Scientist: The target is a flavin reductase family protein from a Phycisphaerales bacterium.

Target sequence: MTTNDSLAAALALIPSGCSIITAGDGKTGTGMLASWVQQASFDPPHVTVSVKDGRPIQAIIAESGRFVLNLLGEDPGAMFKHFGAGFGPGEPAFDGVDISENEWGVELGAAAGSLSCEVRSTVQAADHVVYVAEVCSTKADGGQKPYVHIRKSGLSY

Starting binder sequence: VSLKDYRDKLYEEAEEIVERLAKEYGLSGKDAKELRKIGENFIQNFHDSGPEDVEEFLKLVLKQ

This is the structural model for those sequences.
Amino acid sequence: MTTNDSLAAALALIPSGCSIITAGDGKTGTGMLASWVQQASFDPPHVTVSVKDGRPIQAIIAESGRFVLNLLGEDPGAMFKHFGAGFGPGEPAFDGVDISENEWGVELGAAAGSLSCEVRSTVQAADHVVYVAEVCSTKADGGQKPYVHIRKSGLSY
Amino acid sequence: VSLKDYRDKLYEEAEEIVERLAKEYGLSGKDAKELRKIGENFIQNFHDSGPEDVEEFLKLVLKQ
Repeated sequence: MTTNDSLAAALALIPSGCSIITAGDGKTGTGMLASWVQQASFDPPHVTVSVKDGRPIQAIIAESGRFVLNLLGEDPGAMFKHFGAGFGPGEPAFDGVDISENEWGVELGAAAGSLSCEVRSTVQAADHVVYVAEVCSTKADGGQKPYVHIRKSGLSY
Repeated sequence: VSLKDYRDKLYEEAEEIVERLAKEYGLSGKDAKELRKIGENFIQNFHDSGPEDVEEFLKLVLKQ
């Protein structure tokens, strides 16, 4: 039996997509890069998303119980640039970004699709909160493929 | 190699990449600090990244 003793090597085998999680409205809301997203049920559809403790979006989600996952496609660079450094509490997050709003929050025009979600439960997983959320509304651009992070180089440990 | 040691090494390599890209693209100090934060958040989100992945990501950002 081959045992992998490196934690990093083992975690690297979990493939990741990429999304921008948004919450609140276009004036007072915020968004951040989120890659720890997984389908959690089919009927009714649920997802999980993990957010590191201390992120400003957590307070907004706690108040509203709602968020949008903006699923990035083949040309994610503008969204990585805009959201990649993160935003502080109260900092305007959507200036210069093509958005629309729905009752769950902000949809990003640059996204390949979106999942508008209502939180059904939360789990504290050490340094992250895991939101277990029902998918209530969706959009998808059927012509785009999702952005998938695939390691291009060998592991360097 | 623990996850912490791997990430610390990758953060050090990313810092070198940011400094080189900042010179190449003529970035101000403010823009270089922003690029560093973007790289750090990428690493936090994609633990399995190597230096080449970080550089490719940062170049994608700089093309915007």

Colleague: Every structure and binding outcome here is computed by a prediction model, not measured.

Scientist: How does Asn45Asp, in the binder's second helix, compare with the starting design in affinity?

Colleague: The predictions match closely, so the starting design remains the template. Asn45 rests against the target's Leu33 and hydrogen-bonds with Ser35 and Trp36. Aspartate keeps a backbone bond to Ser35 and trades the rest for a salt bridge with target Arg55, apparently an even exchange.

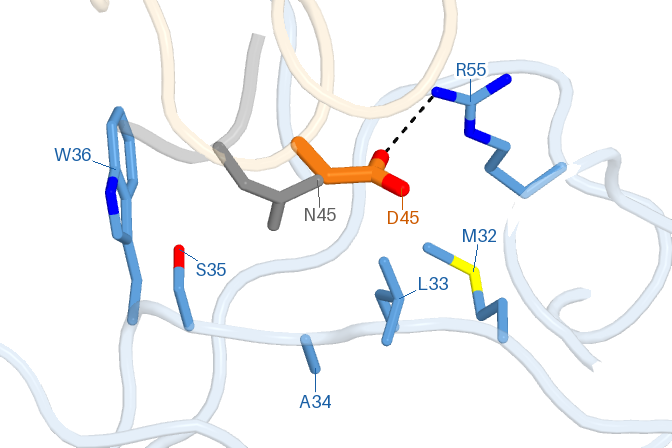
Asn45Asp near target Leu33, Ser35, Trp36 and Arg55, with the old side chain gray, the new one orange and target residues blue. In every panel, a dashed line is a polar contact in that particular model; some don't hold up in repeat predictions, and the text doesn't count them.

Scientist: Which way does Ser49Leu, in the loop after that helix, shift affinity?

Colleague: Upward, by the prediction, and this variant becomes the template. Serine hydrogen-bonds to target His149, whereas leucine packs against it. Binder Phe42 also gains contact with target Leu33 and Phe80, and binder Phe57 with Tyr147. That added hydrophobic packing probably outweighs the hydrogen bonds lost here and nearby.

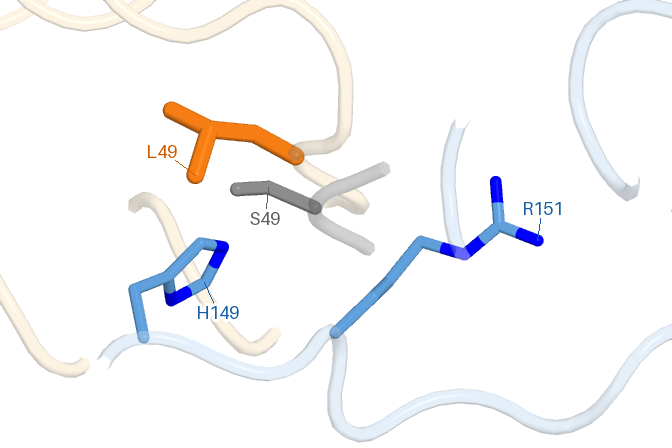
Ser49Leu beside target His149 and Arg151.

Scientist: What does Leu3Val, in the first helix, do to the bound state?

Colleague: Its predicted stability is essentially unaltered, and we keep leucine. Leu3 touches target Leu7, Ala8 and Leu11, while the shorter valine reaches only Leu7. The extra reach seems to matter little.

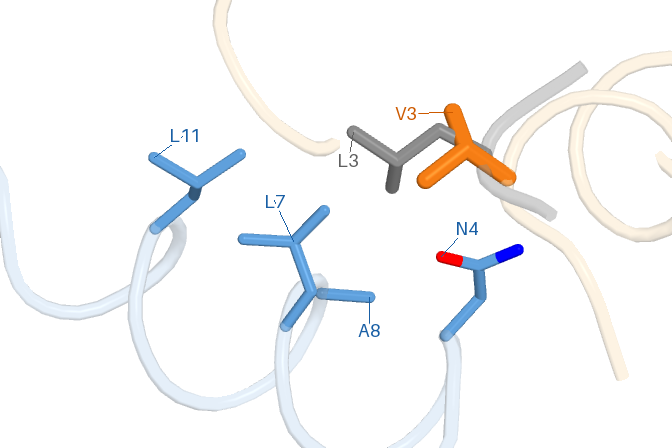
Leu3Val with target Leu7, Ala8 and Leu11.

Scientist: How does Gln64Glu, at the binder's C-terminus, compare with the template?

Colleague: It falls short in predicted affinity and is dropped. Glutamine lies against target Gly77, Ala78 and Lys81 and hydrogen-bonds to the Ala78 backbone. With glutamate, the model cannot place the binder reliably. Glutamate lacks the amide's hydrogen-bond donor, which may be what this site needs.

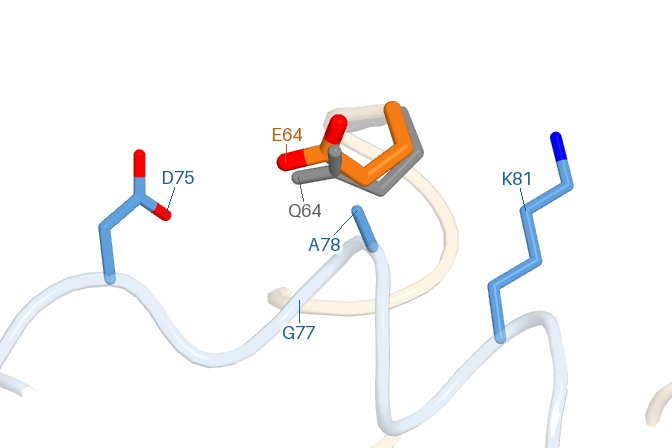
Gln64Glu near target Gly77, Ala78 and Lys81.

Scientist: In which direction does the loop replacement Leu49Phe move affinity?

Colleague: Affinity likely drops, so leucine stays. The binder shifts, and phenylalanine meets target Leu33 and Tyr157 instead of His149. Binder Leu3 loses target Leu7 and Ala8, and binder Lys37 loses Ala85. I infer that the ring is too bulky for leucine's place.

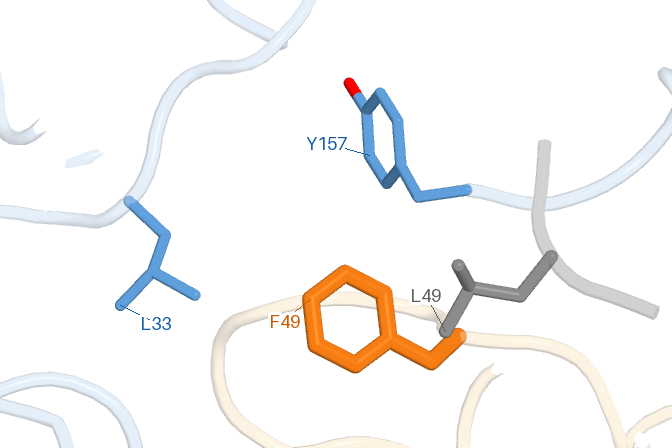
Leu49Phe with target Leu33 and Tyr157, the old binder superimposed on the new pose.

Scientist: How does Phe46Arg, at the end of the second helix, affect the bound state?

Colleague: It is predicted to be destabilised, and the variant is set aside. Phenylalanine nestles against target Cys18 and Ser35, while the arginine variant has no dependable docking position. A flexible, charged side chain is probably a poor substitute for a nonpolar ring against these uncharged residues.

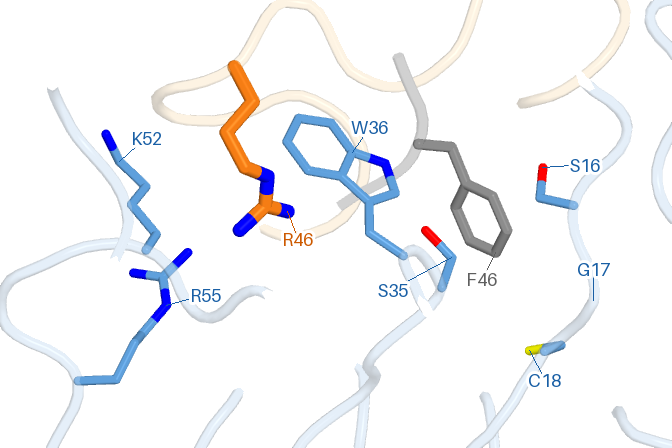
Phe46Arg laid onto the earlier design's pose, near target Cys18, Ser35 and Arg55.

Scientist: How does Phe46Tyr compare with the template?

Colleague: Its predicted affinity is lower, so we retain phenylalanine. Tyrosine still touches target Ser35 but exchanges Cys18 for Ser16 and His149. Its hydroxyl gains no hydrogen bond to repay leaving water, which suggests that this site prefers an entirely nonpolar ring.

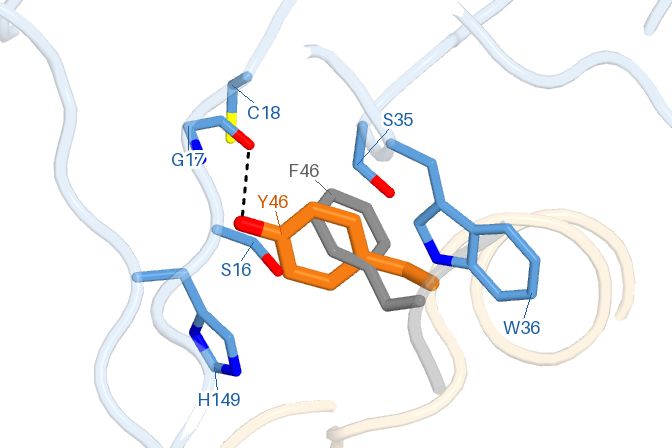
Phe46Tyr among target Ser16, Cys18, Ser35 and His149.

Scientist: Which way does Asp48Asn, in the loop, shift affinity?

Colleague: Affinity likely rises, and this is the new template. Aspartate touches target Ala12 and hydrogen-bonds to His149. Asparagine keeps Ala12 and bonds to Ser16 and the backbones of Ile14 and His149. Its amide can donate hydrogen bonds to backbone carbonyls, as a charged carboxylate cannot, which plausibly explains the gain.

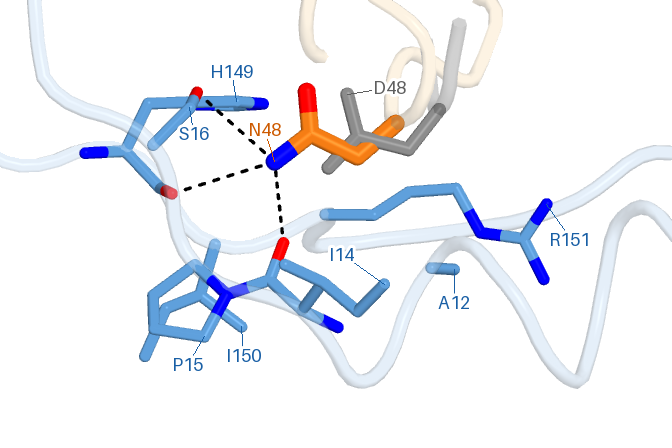
Asp48Asn with target Ala12, Ile14, Ser16 and His149.

Scientist: What is the impact of Gly50Leu, in the same loop, on the bound state?

Colleague: It is strongly destabilised in the prediction, so glycine stays. Gly50 only grazes target Arg151 and Ser153, and leucine leaves the binder's placement uncertain. There may be no room for a side chain, or the turn may need backbone angles that glycine adopts more easily.

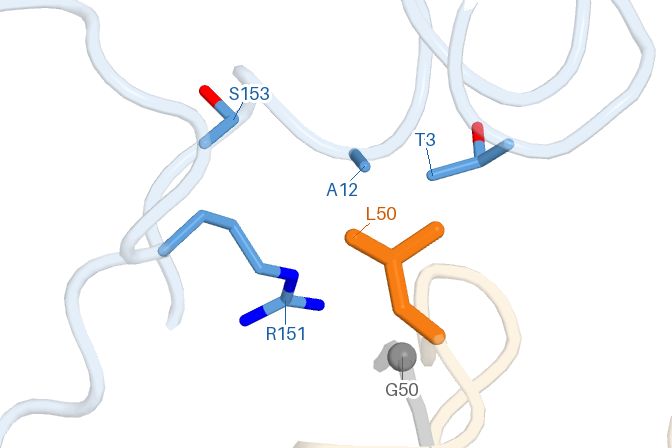
Gly50Leu near target Arg151 and Ser153.

Scientist: How does Leu49Lys, next door, compare with the template?

Colleague: It falls far short in predicted affinity and is discarded. Leucine's packing against target His149 gives way to a complex the model cannot settle on. A positive charge may be unwelcome so near the target's Arg151 and Lys152.

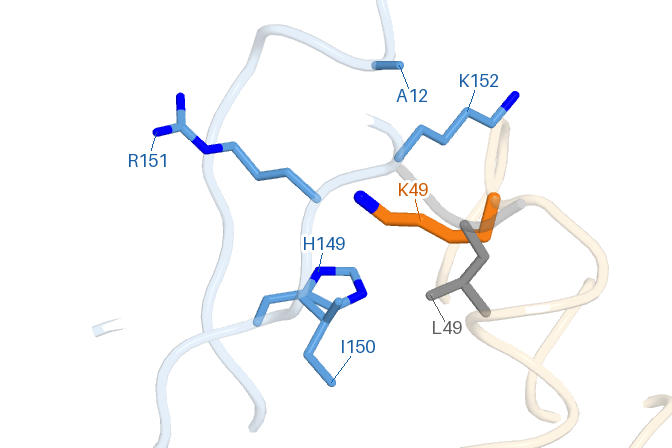
Leu49Lys with target His149, Arg151 and Lys152.

Scientist: In which direction does Gln64Leu, at the C-terminus, move affinity?

Colleague: Sharply downward, as predicted, and glutamine stays. No reliable binding arrangement emerges. Leucine is similar in size but cannot make glutamine's hydrogen bond to the target's Ala78 backbone. Together with the glutamate result, this suggests that the neutral amide matters.

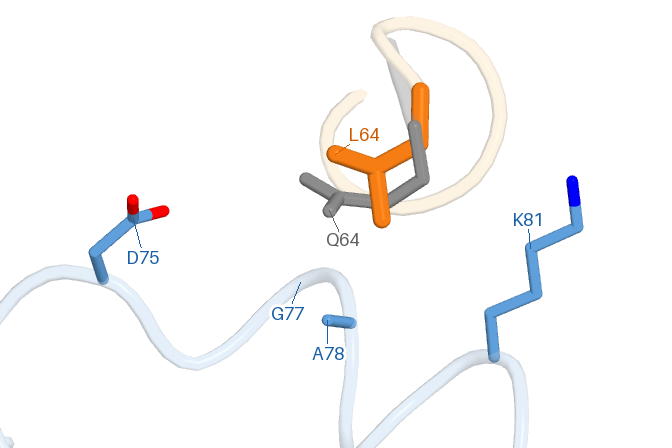
Gln64Leu beside target Gly77, Ala78 and Lys81.

Scientist: How does Gln44Asp + Asn45Asp + His47Gly, where the second helix meets the loop, affect the bound state?

Colleague: It is predicted to be greatly stabilised, and all three replacements enter the template. Gln44 hydrogen-bonds to target Arg55, whereas Asp44 forms salt bridges with Lys52 and Arg55. Asp45 also pairs with Arg55 and adds Met32 to its Leu33 contact, giving up backbone bonds to Ser35 and Trp36. Gly47 surrenders histidine's contacts with target Leu11 and Ile14 and only brushes Trp36, to which binder Phe46 gains a backbone bond.

Acids suit this positive patch, and glycine may let the loop settle. No single replacement can take the credit, though, and Asn45Asp alone made little difference earlier.

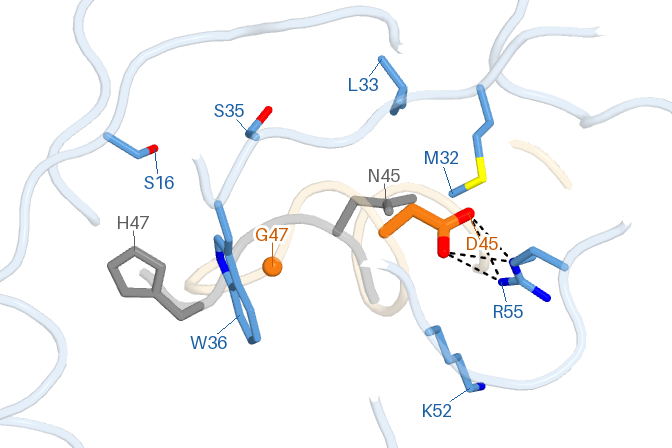
Asn45Asp and His47Gly with target Met32, Leu33, Trp36, Lys52 and Arg55.

Scientist: How does Leu49Arg, in the loop, compare with this template?

Colleague: Its predicted affinity is far lower, so we keep leucine. Arginine still lies against target His149 and even hydrogen-bonds to it, but binder Phe42 loses target Leu33 and Phe80. Taken with serine, phenylalanine and lysine, this suggests that a medium-sized aliphatic residue best supports the surrounding packing.

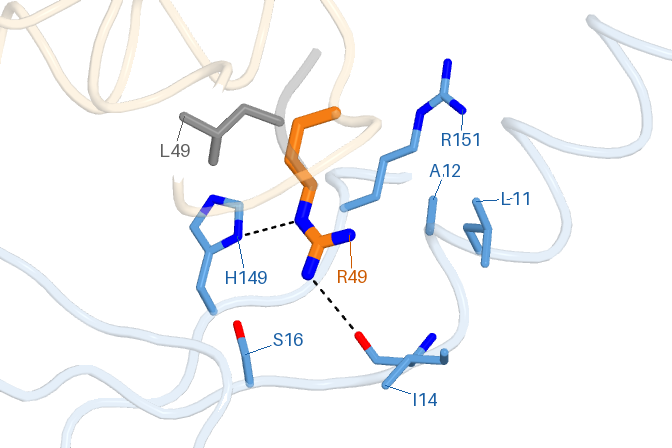
Leu49Arg near target His149 and Arg151.

Scientist: Which way does Asp45Asn + Asn48Asp, restoring the starting residues in the helix and loop, shift affinity?

Colleague: Affinity likely drops steeply, and neither is kept. Asn45 loses the salt bridge to target Arg55 and the Met32 contact. Asp48 touches target Leu11 and Arg151 but lacks asparagine's hydrogen bonds to Leu11, Ile14 and His149. This variant cannot tell us how the cost divides.

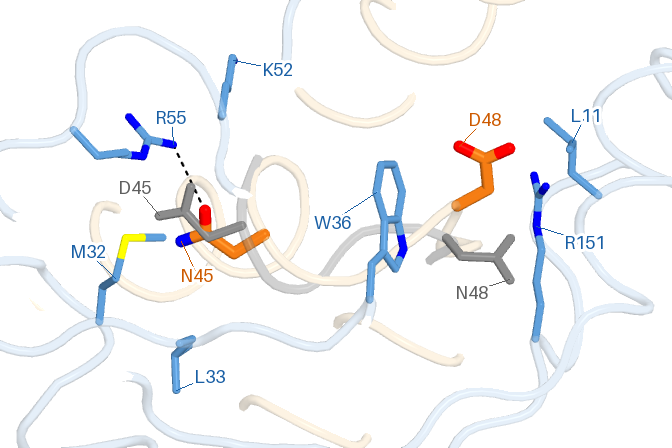
Asp45Asn and Asn48Asp with target Leu11, Met32, Arg55 and Arg151.

Scientist: What does Asn48Asp alone do to the bound state?

Colleague: The model has it strongly destabilised, so asparagine stays. The hydrogen bonds to the target's Leu11 and Ile14 backbones disappear, as does the one to His149, and aspartate merely skims Leu11. This replacement suffices for a large loss, supporting the idea that position 48 needs a donor.

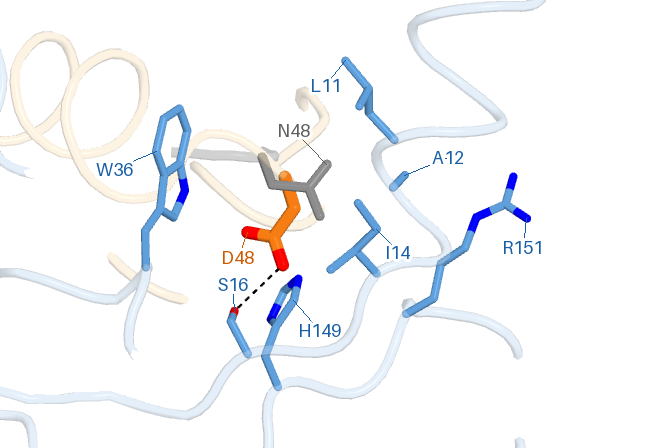
Asn48Asp near target Leu11, Ile14, His149 and Arg151.

Scientist: How does Asp45Trp, in the second helix, compare with the template?

Colleague: It is predicted to bind less well and is dropped. Tryptophan keeps target Met32 and Leu33 and reaches Gly84, but forfeits the Arg55 salt bridge. Binder Asn48 also loses its bond to target Ile14. Since neutral asparagine matched aspartate on the starting design, bulk may matter here as well as charge.

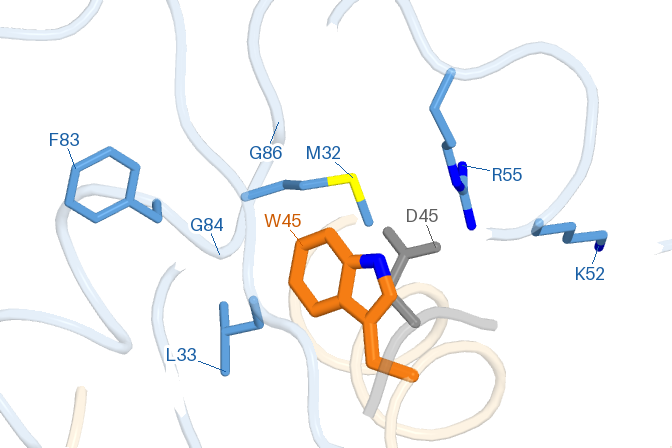
Asp45Trp with target Met32, Leu33, Arg55 and Gly84.

Scientist: In which direction does Val1Ala, at the N-terminus, move affinity?

Colleague: In neither; affinity is likely about the same, and the template keeps valine. Alanine loses the packing against target Asn4 but preserves the backbone hydrogen bond to it, so this side chain seems to contribute little.

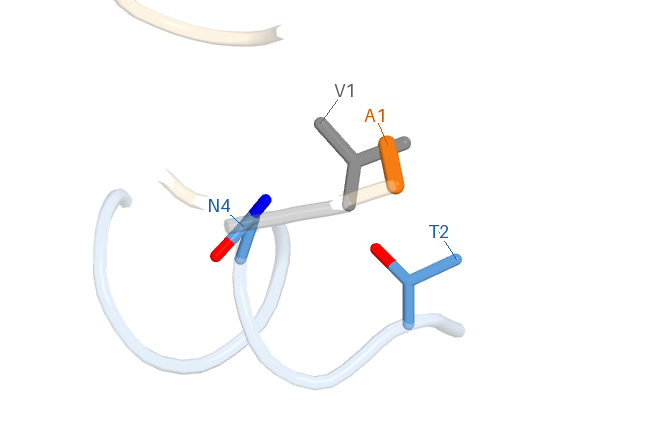
Val1Ala beside target Thr2 and Asn4.

Scientist: How does Asp44Arg + Asp53Trp + Gln64Asp, spanning the second helix, third helix and C-terminus, affect the bound state?

Colleague: It is heavily destabilised in the prediction, and none carries forward. The model finds no trustworthy arrangement. In the template, Asp44 pairs with target Lys52 and Arg55, which arginine would be expected to repel. Asp53 fits against target His149, Arg151 and Lys152, where tryptophan may crowd, and Gln64 bonds to Ala78 through an amide that aspartate lacks. Any of these could be responsible.

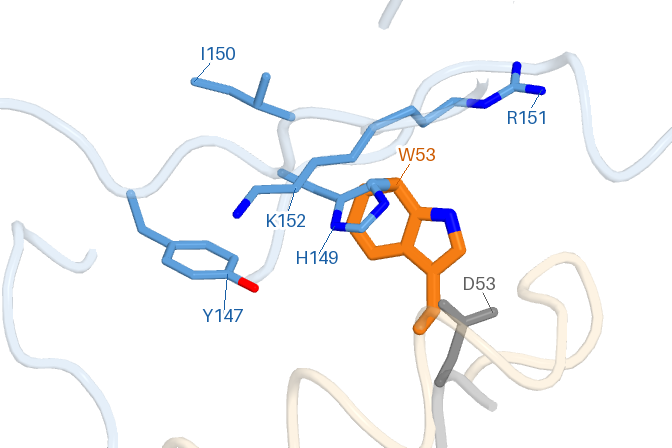
Asp53Trp with target His149, Arg151 and Lys152.

Scientist: How does Asp5Pro + Glu34Ile, in the first and second helices, compare with the template?

Colleague: It outperforms the template in predicted affinity, and both replacements are kept. Position 5 has no consistent target contact before or after, and either residue at 34 scarcely reaches target Ala85. Nearby, binder Val1 moves from target Asn4 to Leu7, and binder Tyr6 gains target Asn4 and Asp5. The replaced residues' own contacts don't explain the gain, and their effects cannot be separated.

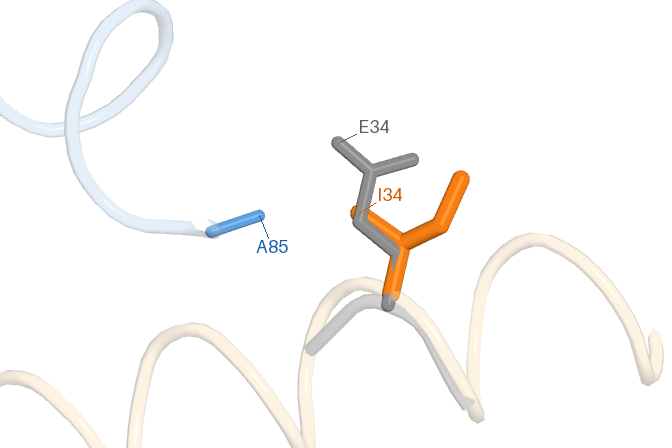
Glu34Ile near target Ala85.

Scientist: Which design is best overall?

Colleague: That last variant, which carries Asp5Pro + Glu34Ile + Gln44Asp + Asn45Asp + His47Gly + Asp48Asn + Ser49Leu. It is predicted to bind far better than the starting design, with a confidently modelled interface.

Final binder sequence: VSLKPYRDKLYEEAEEIVERLAKEYGLSGKDAKILRKIGENFIDDFGNLGPEDVEEFLKLVLKQ

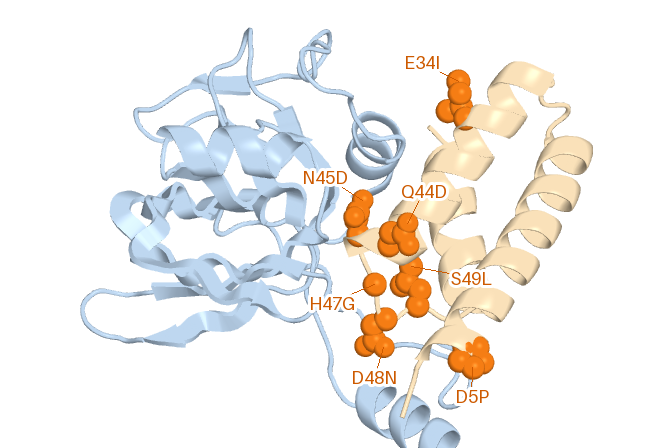
The final complex, with the target pale blue, the binder pale orange and side chains that differ from the start as orange spheres.

Scientist: What does this target want from a binder?

Colleague: The predictions favor a combination of nonpolar packing and well-placed polar groups, centred on binder positions 42 to 50. They favor phenylalanine at 46 against target Cys18 and Ser35, leucine at 49 against His149, and glycine at 50. Neutral amides suit 48 and 64, where they can bond to the target's backbone. Aspartates at 44 and 45 complement target Lys52 and Arg55, although their benefit appears only as a group with Gly47.

In the final model, binder Phe42, Phe57, Leu60 and Val61 also cover target Phe80, and binder Asp53 and Glu56 pair with Lys152, but none is tested alone. Positions 1 and 3 tolerate smaller side chains.

The predictions disfavor positive charge at 46 or 49, tyrosine at 46, aspartate at 48, glutamate or leucine at 64, and added bulk at 45, 49 or 50.